# Substitutions in a minibinder against phosphopantetheine adenylyltransferase

A helical tyrosine, offering both an aromatic ring and a hydrogen-bonding hydroxyl, marks this site on phosphopantetheine adenylyltransferase from Actinomycetota. Nearby lie a leucine-rich patch and polar loops, which a 63-residue minibinder meets with two helices.

Target sequence: MIEPVRAVCPGSFDPITRGHLDIIERAHTVFSEVIVAVGRNTSKNYLFEGDERLELVRESVADIDGVTVEPIDGLLSEFCKEHDASVIVKGVRFGSDFDYELQMGQLNRILSGIETVLLPAGREYGTISSSMLREVAANHGDISPFVTPAVNAAVRSKLGY

Starting binder: MKEKIIEMLSHLKNVEEIQFNKLVKKLEAGEELAEDVLDQFKDFMAYHEMFLKQVVKKYRENQ

Folding the sequences together gives this model.
């Protein structure tokens, strides 16, 4: 009998993008259960408050069986242990801090035995981050190619355009 | 187990160096540090502290 492997996709998701969804969906093709771990950061410059981010993520993955959403405010390795997850899946794109992610992967493995899988972003999404998207939106630019219609509406509503 | 603690400290040192170098390079280039950069660094510091606490905890558990 093959036991299911549960993976965790972490992020702040401020907001969740189609690039994030691409990674989550691809992780789910490999792992039977995926938890999207939504950080409850203390940053003053977040676009959406933690509960808002959590709800937007839940809406974005609601139609994907086997994907759940949970908040996280501690070490990712401890979160994985609490949820019986053995793999962290993170997307990487051009300009990503790849060396940082490799170092963090080693730390998480040593601390808790959790493995990290890095997935290259799809070509359509390899050059835009949430922070770049927020900057475009702050200048009332069109972000609709990079987010779901629901997220687009939420961003436009938050920023008044 | 001592070897694991040393390895953890080595990785934590490398992570810290990467994050510090990002700020130093921006300042050496004469850049103003954007608020989101400062917030990201603050979030890193908080997360880094959690790892350091775990290193101390593991060391104490193995004495």

All structures here are computational predictions, and all effects are calculated at their interfaces rather than measured. Each step alters the baseline, the best binder so far.

## Step 1: D36N and D43T

Binder D36 grazes target N45 and S131, while binder D43 grazes target N41, T42 and S43. What do D36N and D43T do?

Prediction: The pair is predicted to be damaging. No reliable pose emerges, so contacts cannot explain the cost of removing these charges.

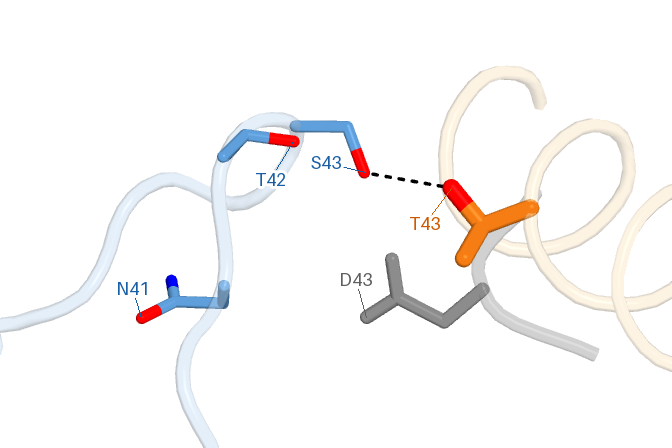
D43T near target N41, T42 and S43, with the old side chain gray, the new one orange and target residues blue. These views use one predicted model apiece and draw its polar contacts as dashes; the text goes by what most predictions agree on, which may be fewer bonds.

## Step 2: D43I and K58L

Binder D43 skirts the target's N41–S43 loop, and binder K58 rests on target L111. How do D43I and K58L fare?

Prediction: Predicted affinity falls. The binder's placement becomes uncertain, and neither hydrophobic substitution can be blamed alone.

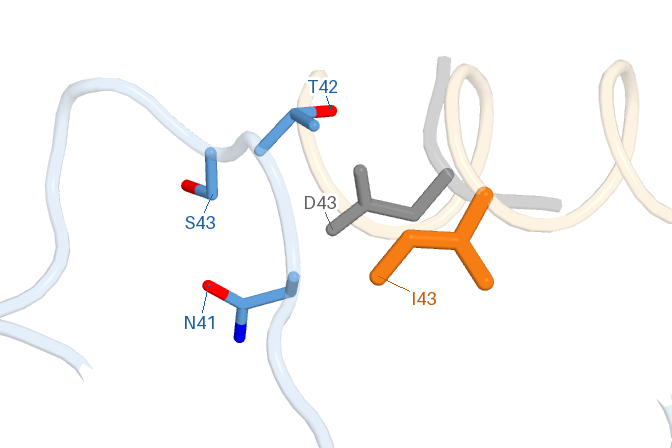
D43I, overlaid on the earlier pose, with target N41, T42 and S43.

## Step 3: E35R

Binder E35 just reaches target N45. What if E35R reverses its charge?

Prediction: The predicted effect is negative. This edge may disfavor positive charge, though there is no dependable pose to show why.

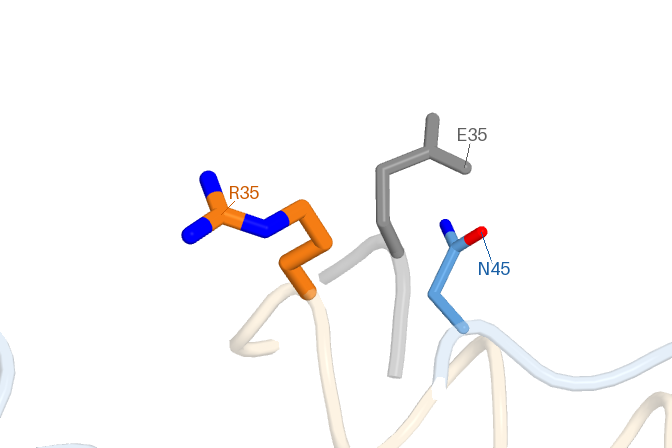
E35R beside target N45.

## Step 4: F44R

Binder F44 brushes target Y100. What follows from F44R?

Prediction: F44R is predicted to stabilize the complex and enters the baseline. Arginine lies against Y100 and forms a salt bridge with target D97. Binder H48 gains packing and a hydrogen bond with Y100, and binder K4 meets target I110. Closer engagement of the tyrosine may explain the gain.

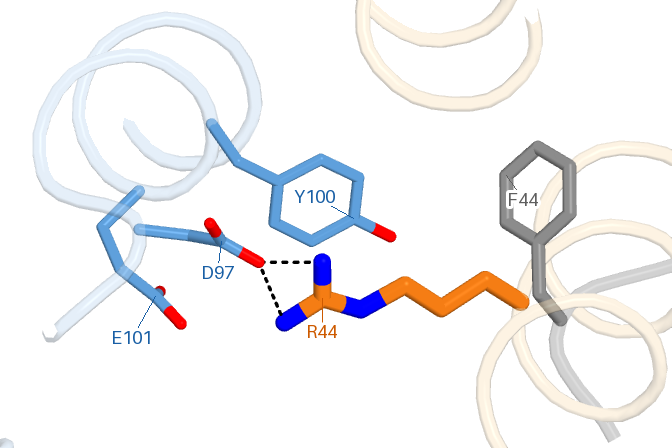
F44R with target D97, Y100 and E101.

## Step 5: R44M and F51K

Binder R44 engages target D97 and Y100, while binder F51 nestles among target L75, M104, L107 and L111. What about R44M with F51K?

Prediction: Predicted affinity falls sharply, and the binder cannot be placed reliably. Burying lysine's charge among hydrophobic residues is a plausible cost, though losing arginine may contribute.

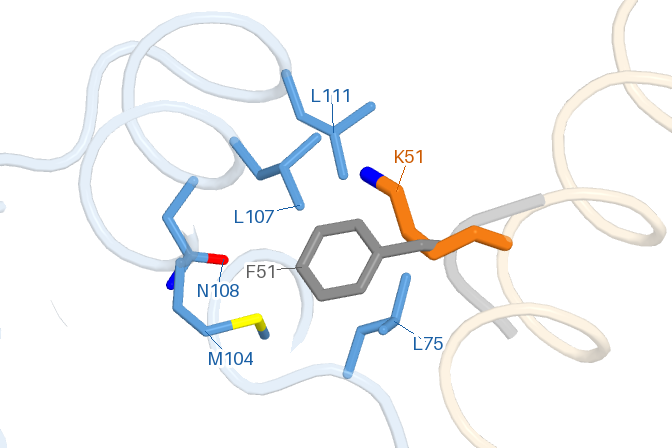
F51K, overlaid on the earlier pose, with target L75, M104, L107, N108 and L111.

## Step 6: Q19M and R44W

Binder Q19 and R44 both touch target Y100, and the arginine pairs with target D97. How do Q19M and R44W compare?

Prediction: Together they are predicted to destabilize the complex. Methionine still touches Y100, but tryptophan finds no lasting partner. Loop contacts rearrange, and binder Y47 loses its hydrogen bond to the target's L76 backbone, suggesting that the helix shifts.

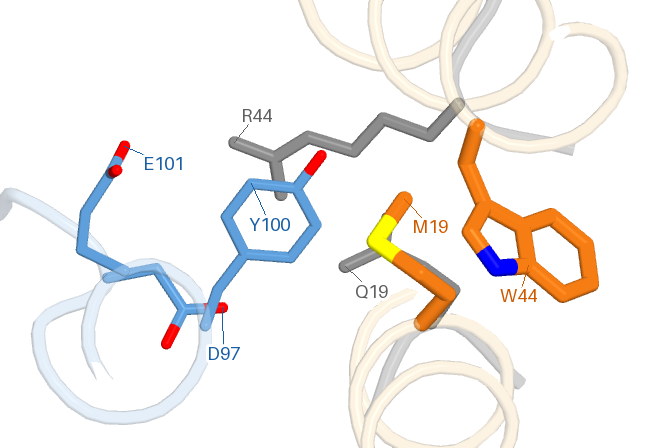
R44W and Q19M with target D97, Y100 and E101.

## Step 7: V15Q and Q19Y

Binder V15 sits against target Y100, Q103 and M104, with binder Q19 also on Y100. What happens with V15Q and Q19Y?

Prediction: The predicted effect is strongly negative. No trustworthy pose results, perhaps because the larger side chains crowd Y100.

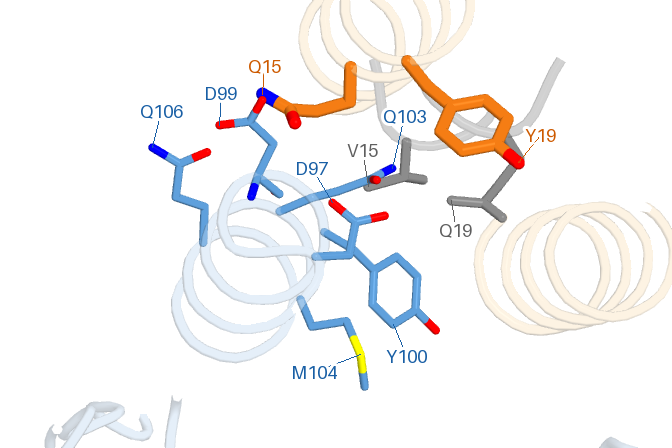
V15Q and Q19Y with target residues including Y100, Q103 and M104.

## Step 8: H48L

Binder H48 leans on target Y100 and hydrogen-bonds to it. What does H48L do?

Prediction: It is predicted to be severely damaging, leaving the binding mode unresolved. Leucine cannot supply that hydrogen bond, a likely reason for the loss.

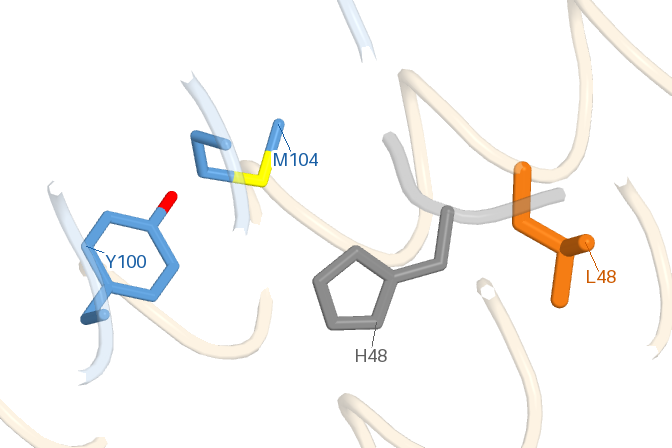
H48L beside target Y100 and M104.

## Step 9: F51L

Binder F51 contacts target L75, M104, L107 and L111. How does this patch respond to F51L?

Prediction: Predicted affinity rises, and F51L is carried forward. Leucine retains all these partners except L111, while binder V15 and Y47 lose target M104. A smaller hydrophobic side chain may fit more comfortably despite touching less.

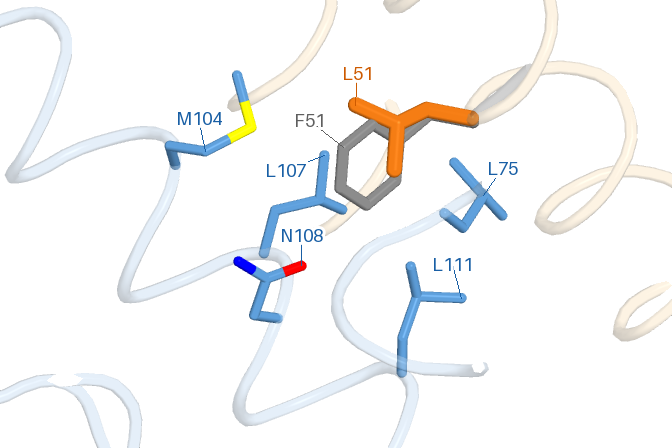
F51L among target L75, M104, L107, N108 and L111.

## Step 10: Q54A

Binder Q54 touches target L75 and L111 and hydrogen-bonds to target E78. What comes of Q54A?

Prediction: It is predicted to be tolerated, and the baseline stands. Alanine keeps only L111, so glutamine's hydrogen bond appears dispensable.

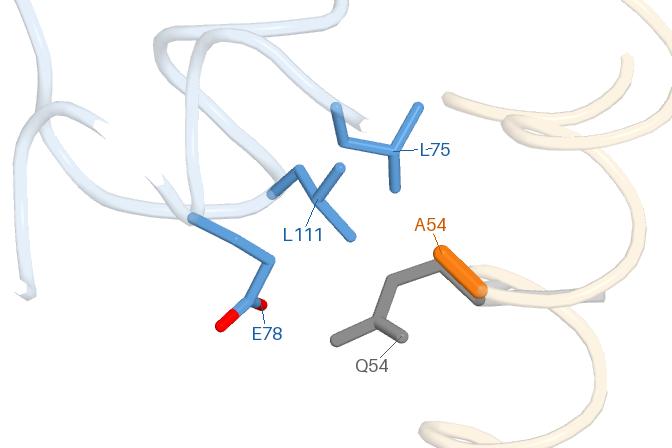
Q54A with target L75, E78 and L111.

## Step 11: N14F and D36L

Binder N14 and D36 hydrogen-bond to target Q103 and S131, respectively. What is the effect of N14F with D36L?

Prediction: The pair is predicted to destabilize the complex greatly, with no convincing pose. Neither new side chain can hydrogen-bond, and either loss could matter.

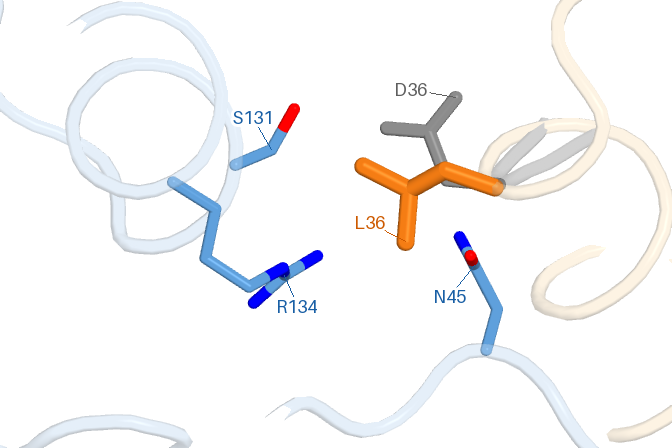
D36L, overlaid on the earlier pose, with target N45, S131 and R134.

## Step 12: H11L

Binder H11 hydrogen-bonds to target Q103 and lies along target Q106 and L107. How does H11L fare?

Prediction: Predicted affinity holds about level, and the baseline keeps histidine. Leucine touches the same residues and binder V15 regains target M104, so packing may offset the missing bond.

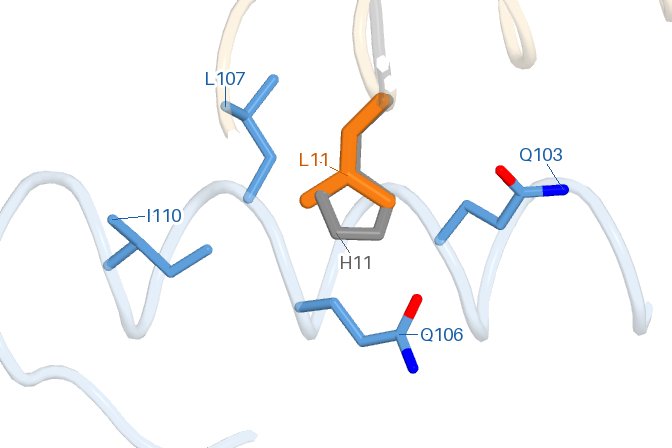
H11L with target Q103, Q106, L107 and I110.

## Step 13: M8A and Q54A

Binder M8 covers target L107, I110 and L111, while binder Q54 meets target L75, E78 and L111. What if M8A and Q54A shorten both?

Prediction: The predicted effect is roughly neutral, and neither is adopted. Binder A8 keeps target I110, and binder A54 keeps target L111. New contacts, including binder K58 on I110, may compensate.

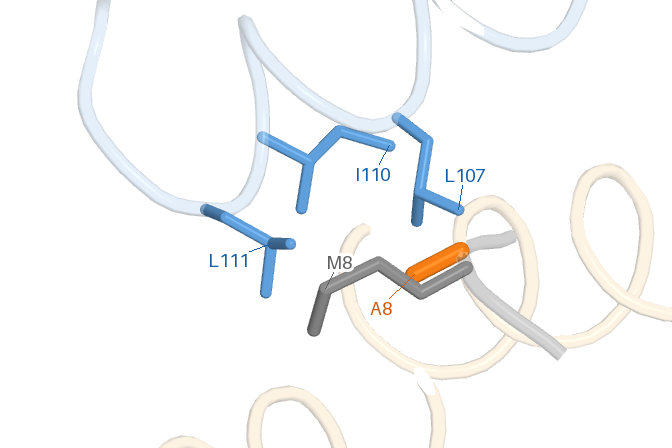
M8A with target L107, I110 and L111.

## Step 14: R44H

Binder R44 pairs with target D97 and rests on target Y100. What does R44H change?

Prediction: Histidine is predicted to be tolerated, though arginine stays in the baseline. The Y100 contact survives without the salt bridge, suggesting that it matters more than the charge pairing.

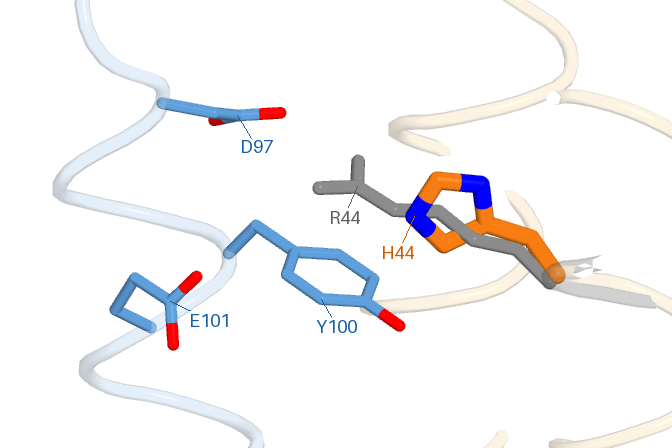
R44H with target D97, Y100 and E101.

## Step 15: V15A and D39T

Binder V15 touches target Y100 and Q103, and binder D39 touches target S43 and N45. Where do V15A and D39T lead?

Prediction: They are predicted to be advantageous, and both join the baseline. Alanine keeps Y100, threonine keeps both loop partners, and binder Y47 and H48 reach target M104. The smaller alanine may let the helices settle closer, but its contribution is not isolated.

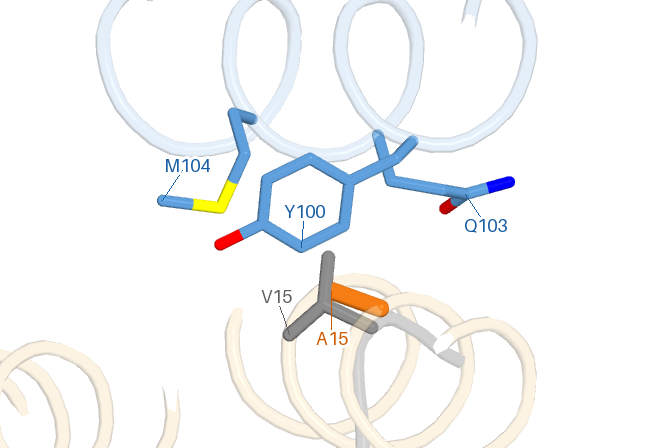
V15A with target Y100, Q103 and M104.

## Step 16: Q54A and V55I

Binder Q54 lies against target L75 and L111, while binder V55 skims target L107. How do Q54A and V55I perform together?

Prediction: The predicted effect is positive, making this the baseline. Alanine retains L111, isoleucine has no persistent target contact, and binder H48 loses target M104. Q54A alone is neutral on an earlier baseline, which hints at V55I or the combination, but the contacts do not explain the gain.

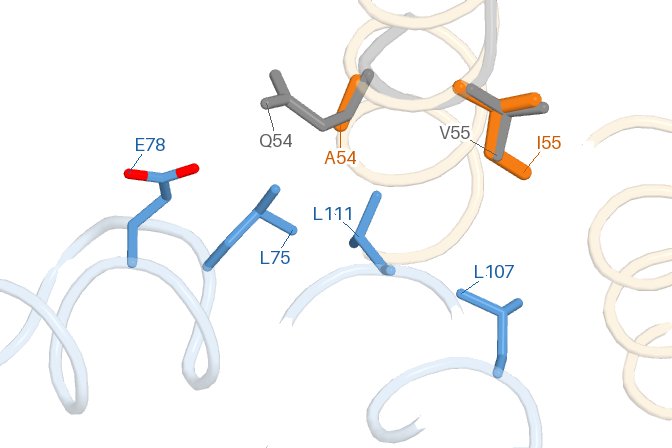
Q54A and V55I with target L75, E78, L107 and L111.

## Step 17: T39D and K58M

Binder T39 now hydrogen-bonds to target N45, and binder K58 scarcely reaches target L111. What results from T39D and K58M?

Prediction: Predicted affinity is essentially unchanged, so the baseline remains. Aspartate touches target S43 and bonds to the N45 backbone. Methionine meets L111 as binder A54 leaves it, possibly an even trade.

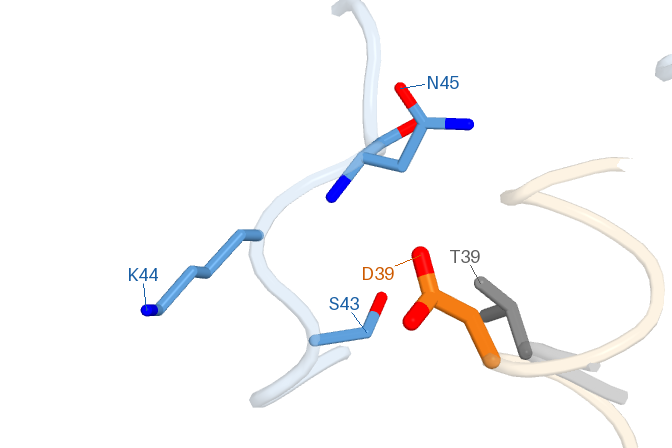
T39D with target S43, K44 and N45.

## Step 18: K4D

Binder K4 rests against target I110. How does the charge reversal K4D play out?

Prediction: It is predicted to be tolerated, without displacing the baseline. Aspartate still touches I110 and binder M8 gains target L107, suggesting that charge matters little here.

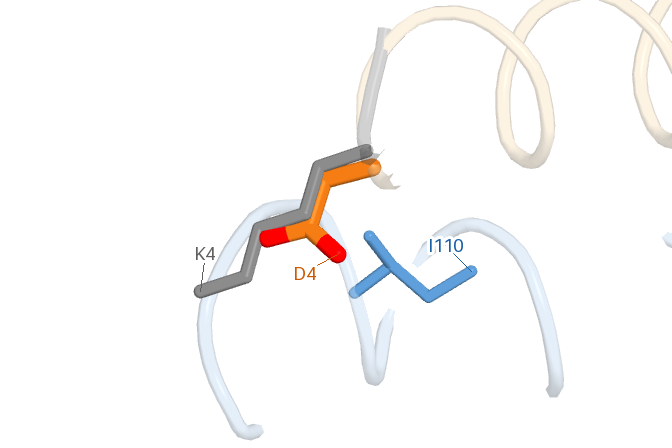
K4D beside target I110.

## What does this target want from a binder?

The best design carries V15A, D39T, F44R, F51L, Q54A and V55I, and its predicted affinity is far above that of the start.

Final binder: MKEKIIEMLSHLKNAEEIQFNKLVKKLEAGEELAEDVLTQFKDRMAYHEMLLKAIVKKYRENQ

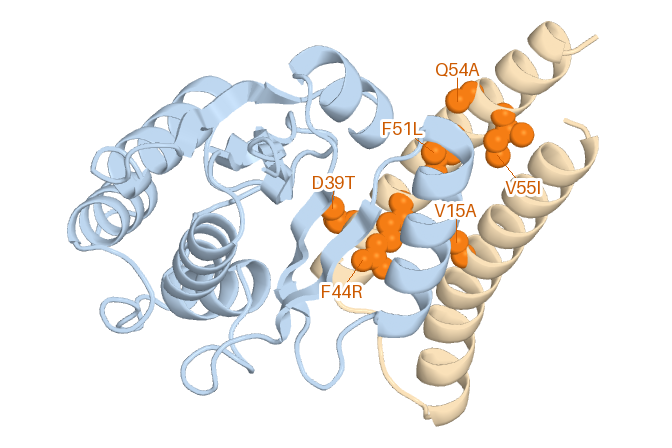
The final complex, with the target pale blue, the binder pale orange and side chains that differ from the start as orange spheres.

The predictions favor surrounding target Y100 with a hydrogen-bonding histidine at binder position 48, arginine or histidine at 44, and a small residue at 15. On the target's L75, M104 and L107 patch, they prefer leucine to phenylalanine at binder position 51. Binder Y47 and M50 also cover that patch, though neither is varied.

Binder H11 and N14 hydrogen-bond to target Q103, with leucine an acceptable alternative at 11. Alanine at binder position 54 is favored alongside isoleucine at 55, while positions 4 and 8 appear permissive.

The predictions disfavor leucine at binder position 48 and arginine at 35. Less certainly, because the evidence comes from paired substitutions, they discourage charge at 51, bulk at 15 and 19, tryptophan at 44, and replacing binder N14, D36 or D43.